The target was a MarR family winged helix-turn-helix transcriptional regulator from Cetobacterium.

Target sequence: MKKEQQCFDIICTIKKIFNFYLSSERFQNDCFGEEDSYHEKKIQLLKCIIDNPNKTITEIAEETSRTKSAVSQIVKKLVEKGLIEVEKDNLDKRKLVFIPTEKGIRVNSANRKYNIKMAKFLSKFLEDYTEKDIELFLKLLDRYNEFQKLEYSLKDRCNGS

Starting binder sequence: SESLRERFQEDLEKFMEELEKAFEELEEEFEEEMREAREKGGDDDDDDDDEIRELFEYNWKQFRPIYLIVFLIKFLIKVRRERRDDDDDEEE

Here is the predicted structure of the unmutated complex.
Amino acid sequence: MKKEQQCFDIICTIKKIFNFYLSSERFQNDCFGEEDSYHEKKIQLLKCIIDNPNKTITEIAEETSRTKSAVSQIVKKLVEKGLIEVEKDNLDKRKLVFIPTEKGIRVNSANRKYNIKMAKFLSKFLEDYTEKDIELFLKLLDRYNEFQKLEYSLKDRCNGS
Amino acid sequence: SESLRERFQEDLEKFMEELEKAFEELEEEFEEEMREAREKGGDDDDDDDDEIRELFEYNWKQFRPIYLIVFLIKFLIKVRRERRDDDDDEEE
Repeated sequence: MKKEQQCFDIICTIKKIFNFYLSSERFQNDCFGEEDSYHEKKIQLLKCIIDNPNKTITEIAEETSRTKSAVSQIVKKLVEKGLIEVEKDNLDKRKLVFIPTEKGIRVNSANRKYNIKMAKFLSKFLEDYTEKDIELFLKLLDRYNEFQKLEYSLKDRCNGS
Repeated sequence: SESLRERFQEDLEKFMEELEKAFEELEEEFEEEMREAREKGGDDDDDDDDEIRELFEYNWKQFRPIYLIVFLIKFLIKVRRERRDDDDDEEE
């Protein structure tokens, strides 16, 4: 009972904070700006290209859950910043090949190192908790993410009927 | 109460100071790495510094609220554990 209430309070608090960030487009624009939104999309796509060489724009769009038009816009930005190059396949001129540059690899490596360092900071902050405690926390976050996906699917069904 | 508010604010300030220090140390580490790479690769690597700097600014903005959520959860659990211990002591 007390632990169940504590877990529920944790979930509600995380949801409230996430909804504050997600639902306040004006706040995000004031604090992060439009260019910050491109940075997240840019880094995700760069990582996808580095991890999955030879994938088509359609396959990248599916993996990132984006439209082909959205991927194309982000690819254009990555090329502009010198992070990738785009070439036509020698065997199929309709197929595009995305080639990460040395700069793109260094940017992705820096992001990976950043994430590792911050995970170590979080691990130190949570050192009083066992791995089992942290696993439970991750399971609660995963269930929250599944709840958001279900809520989105229910809205699509209602709108699509 | 007010004592709980004071504890929360003190713990939060200490946590934020440590978090900001961790970000600053990481930023300095990467800036040094980029400076060394620029000296080896020539003068054309200034654009690399800009992209890495933008990455750090973005990550600070994105991770700061997540770490605040984790801090809040840990603080609430800490307070709950202390309230439970007080109840056990009263039974003695």

Nothing was measured in the laboratory; all structures and outcomes were computed.

The first step introduced Y67→F into the binder's second helix, and predicted affinity rose relative to the starting sequence. Tyrosine had hydrogen-bonded to the backbone of target M118 and lain against M118, F121 and L122. Phenylalanine gave up that bond and the F121 contact but reached target I11. This greasy patch probably suited a ring without a hydroxyl, which is costly to bury. The variant became the parent sequence.

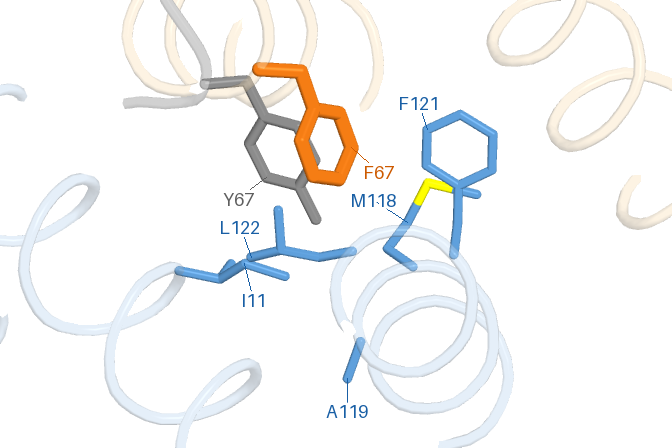
Y67→F beside target I11, M118, F121 and L122, with the old side chain gray, the new one orange and target residues blue. In every panel, a dashed line is a polar contact in that particular model; the discussion ignores those that don't recur across predictions.

V70→I, one turn along the helix, was expected to come out ahead of the parent sequence. Both side chains touched target L122 and F125, but isoleucine exchanged L126 for I14. Its extra carbon may have filled the hydrophobic space more snugly, and the mutation was kept.

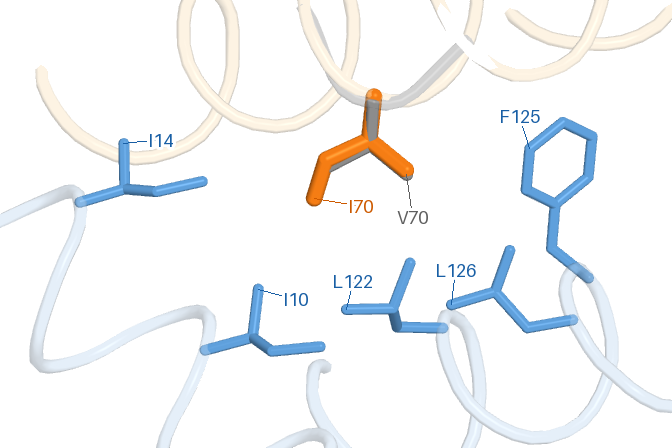
V70→I among target I14, L122, F125 and L126.

E29→I, in the first helix, brought a decline in predicted affinity. Glutamate had only grazed target K117, and isoleucine found no lasting partner. Elsewhere, binder L26, I52 and W60 lost contacts with target K113, A110 and Y114, respectively. Removing a charge without gaining any packing seemed a poor trade, and the mutation was set aside.

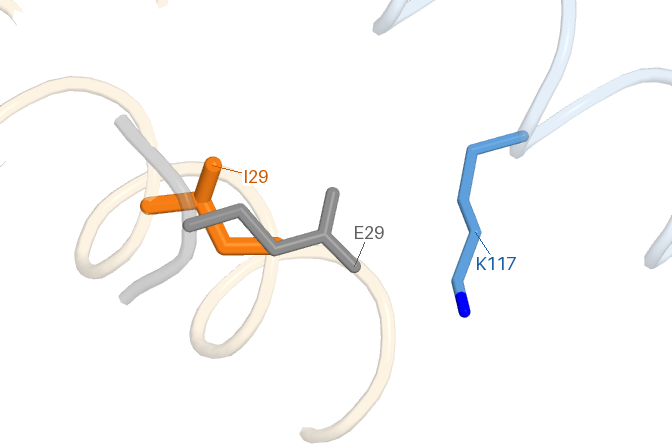
E29→I near target K117.

For the variant combining F15→L in the first helix with I77→R in the second, predicted affinity fell sharply. F15 had rested on target F121 and F125, and I77 on target Y129. The variant could not be placed reliably on the target, so its contacts were unknown. Shrinking one hydrophobic side chain or putting a charge on the other could each have disturbed this aromatic surface. Neither was kept.

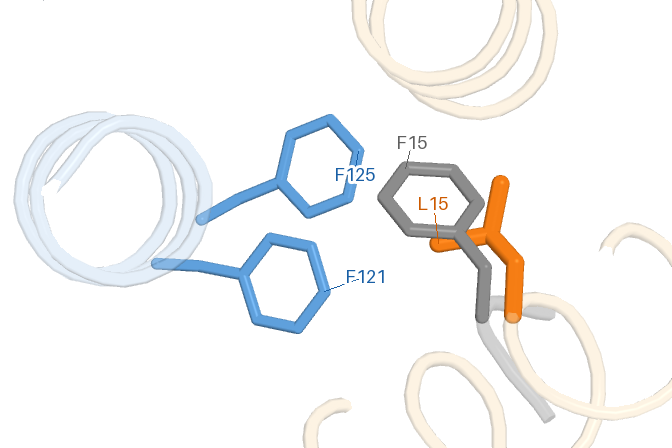
F15→L by target F121 and F125, with the variant laid onto the earlier design's pose.

F30→H, in the first helix, was expected to bind about as well as the parent sequence. Phenylalanine had touched target A110, whereas the more polar histidine made no consistent contact. That packing apparently contributed little, and the parent was unchanged.

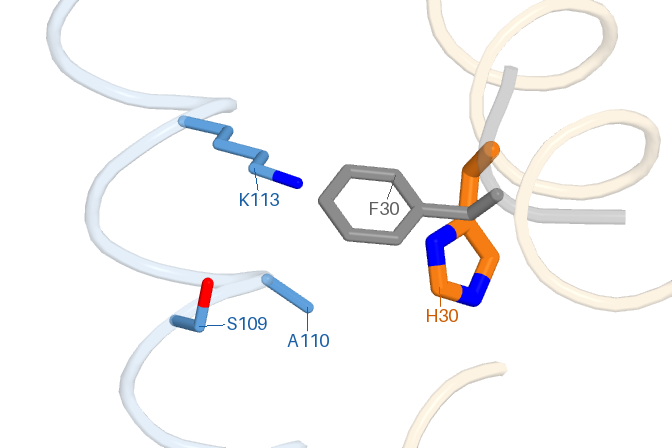
F30→H near target S109, A110 and K113.

The next step combined E29→I with Q62→M and P65→L, and predicted affinity improved. In the second helix, Q62 and P65 had only brushed target F18. Methionine now lay against target K15, F18 and F32, and leucine against F18 and F32. Nonpolar side chains suit these rings, and replacing proline may also have steadied the helix. I29 this time met target K113, Y114 and K117. Its earlier decline alone suggested that the gain depended on the other mutations, although their shares could not be separated. All three entered the parent sequence.

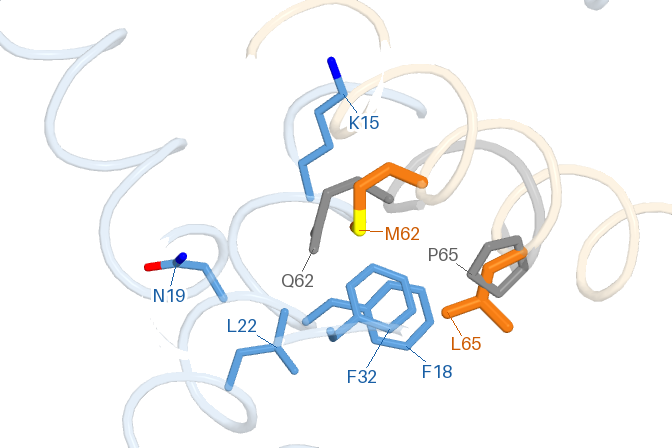
Q62→M and P65→L beside target K15, F18 and F32.

With A22→W, in the first helix, predicted affinity stayed level. Alanine had touched target M118 and F121, while tryptophan touched F121 and F125. Binder E25 and L26 gained contact with target F121 as F15 and L19 lost it. The large ring seemed to redistribute the packing without improving it, and it was not adopted.

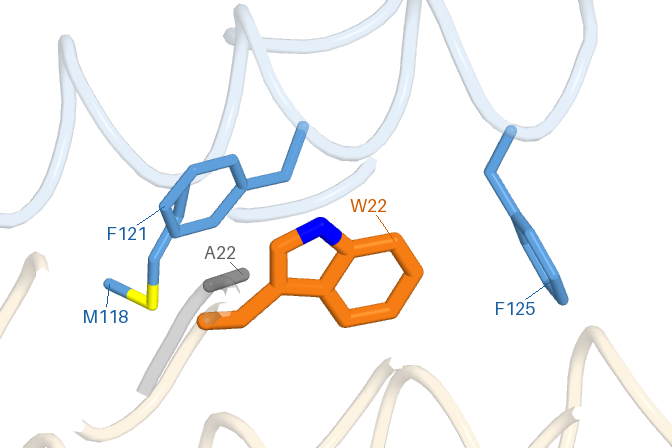
A22→W beside target M118, F121 and F125.

A variant carrying E18→Y, L55→S and K74→M was expected to fall behind the parent sequence. Tyrosine reached target K124 and F125, where glutamate had only skimmed F121. In the second helix, however, serine retained little of leucine's packing against target V107, A110, N111 and Y114. Methionine touched target L126 and Y129 but could not reproduce lysine's salt bridge to D128 or its hydrogen bond to the F125 backbone. Either loss might have outweighed the tyrosine's new contacts, and the set was discarded.

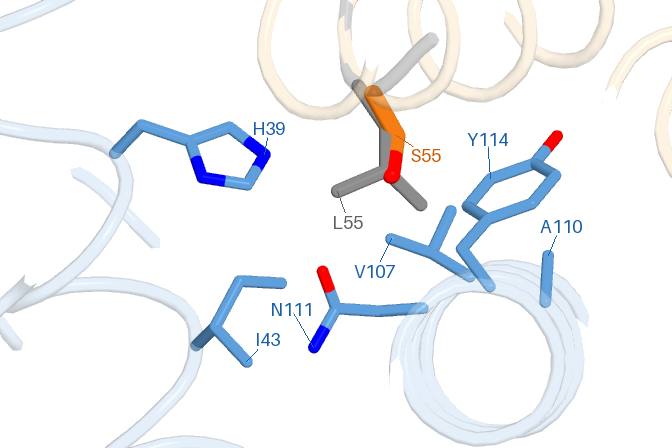
L55→S among target H39, V107, A110, N111 and Y114.

Pairing A22→Q with F30→H gave an improvement in predicted affinity. Glutamine kept alanine's contact with target F121, gave up M118 and hydrogen-bonded to K117. Histidine packed against target Y114 and hydrogen-bonded to it, where phenylalanine had made only glancing contact. Polar groups plausibly suited this border of the hydrophobic patch. F30→H had been neutral in an earlier parent, but A22→Q was never tried alone, so the credit remained with the pair. Both were carried forward.

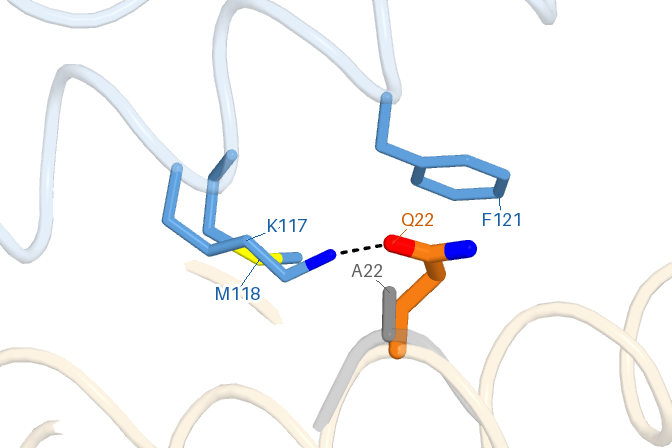
A22→Q beside target K117, M118 and F121.

For I66→L, in the second helix, predicted affinity fell. Isoleucine had rested on target I14, whereas leucine met L122 and the binder shifted. Binder F15 lost target F125, and Q22 lost its bond to target K117. The two side chains are isomers, so the position of the branch probably mattered. I66 was retained.

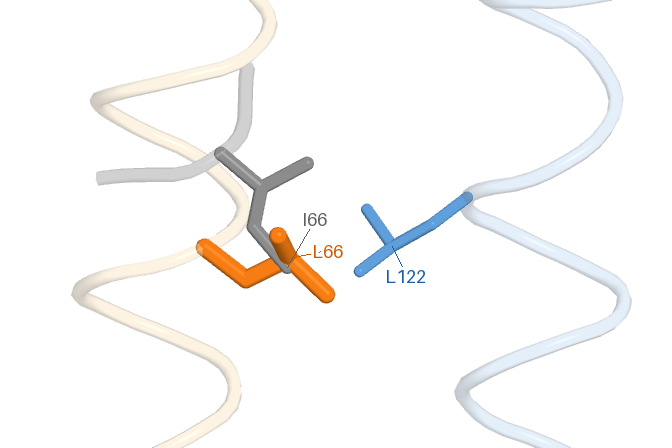
I66→L near target L122, with the old binder laid onto the new pose.

E33→R, in the first helix, was expected to bind less well than the parent sequence. Glutamate had touched target A110 and formed a salt bridge with K113; arginine held no stable contact. Binder H30 also lost its bond to target Y114. A positive charge was probably unwelcome along this lysine-bearing helix, and glutamate stayed.

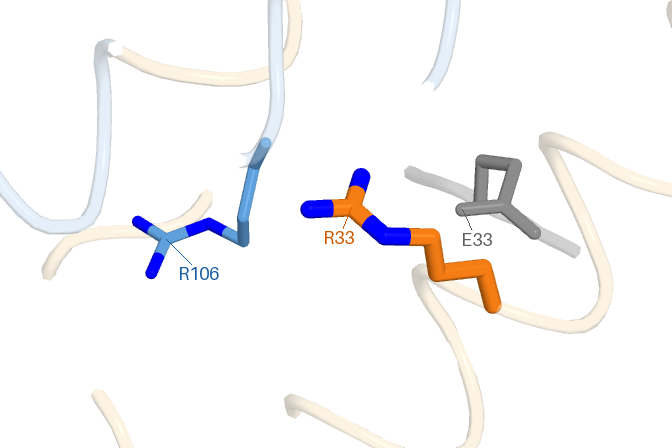
E33→R near target R106, with the old binder laid onto the new pose.

Together, E18→K, E25→R and K74→Q produced a decline in predicted affinity. Position 18 lost its contact with target F121. E25 had formed a salt bridge with target K117, but arginine lay on F121, close to the like charge of K124. Glutamine at 74 preserved the bond to the target F125 backbone and the Y129 contact, but not the D128 salt bridge. The binder shifted, perhaps because charges were less well matched, though no single mutation could be blamed. None was kept.

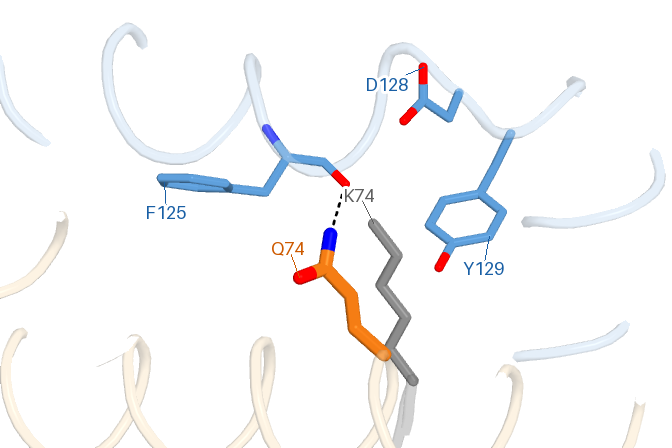
K74→Q beside target F125, D128 and Y129.

For the variant with D48→N, E51→D and F67→V, all in the second helix, predicted affinity dropped steeply. Asparagine still touched target K103 but lacked aspartate's salt bridge to R106. Shortening position 51 kept the bridge to target K81 and exchanged the one to K42 for K103. Valine hardly reached target L122, whereas phenylalanine had spanned I11, M118, F121 and L122. The lost bulk and charge may both have contributed to a shift in pose, and the parent sequence was retained.

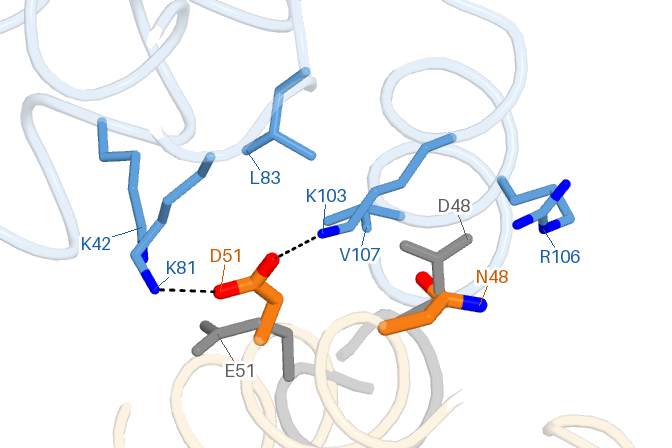
D48→N and E51→D near target K42, K81, K103 and R106.

I77→W was expected to come out far behind the parent sequence. Isoleucine had only lightly touched target Y129, while tryptophan pressed against D128, Y129 and D133. The binder moved, separating its F15 from target F125 and its Q22 from the bond to target K117. The bulky ring may have gained local contact at the expense of the wider fit, and it was dropped.

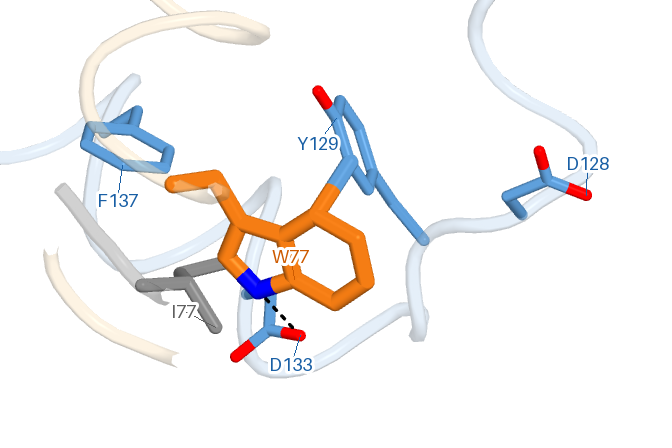
I77→W by target D128, Y129 and D133, with the old binder laid onto the new pose.

E36→D with F56→S brought a large decline in predicted affinity. At the end of the first helix, glutamate had just reached target K113, and aspartate no longer did. In the second, phenylalanine had packed against target Y114, which serine scarcely touched, and the pose again shifted. Losing the ring seemed the likelier cause, but the mutations were not tried separately. Neither was adopted.

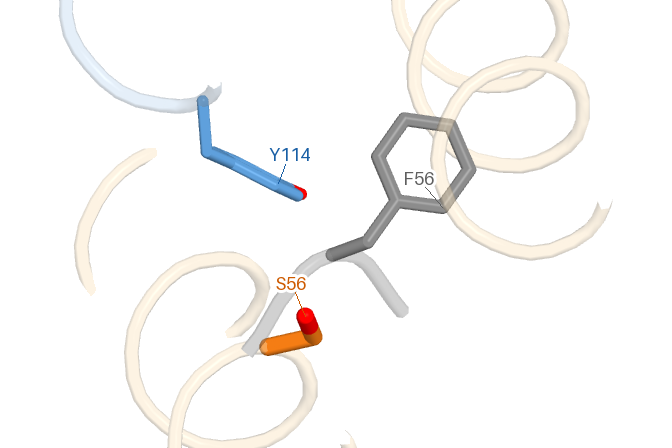
F56→S beside target Y114.

The best design therefore carried A22→Q, E29→I, F30→H, Q62→M, P65→L, Y67→F and V70→I. Its interface was modelled with confidence, and its predicted affinity was far above that of the starting binder.

Final binder sequence: SESLRERFQEDLEKFMEELEKQFEELEEIHEEEMREAREKGGDDDDDDDDEIRELFEYNWKMFRLIFLIIFLIKFLIKVRRERRDDDDDEEE

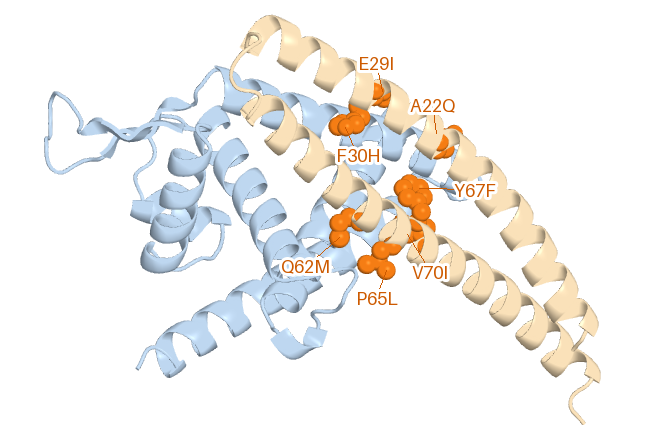
The final complex, with the target pale blue, the binder pale orange and side chains that differ from the start as orange spheres.

The predictions favored a well-fitted hydrophobic center. Binder F67, I66 and I70 covered target I11, I14, M118, F121, L122 and F125, with binder F15 also resting on F125. Binder L55 and F56 supplied nonpolar bulk against target Y114, while M62 and L65 covered target F18 and F32. Around this center, the favored designs matched polar partners: binder Q22 and E25 with target K117, H30 with Y114, E33 with K113, D48 with R106, E51 with K42 and K81, and K74 with D128.

The predictions argued against leucine at binder position 66, arginine at 33 and tryptophan at 77. Less certainly, because the mutations came in groups, they discouraged shrinking binder residues 15, 55, 56 or 67 and removing the charges that paired with the target. New contacts tended to be favored when they left the surrounding fit intact.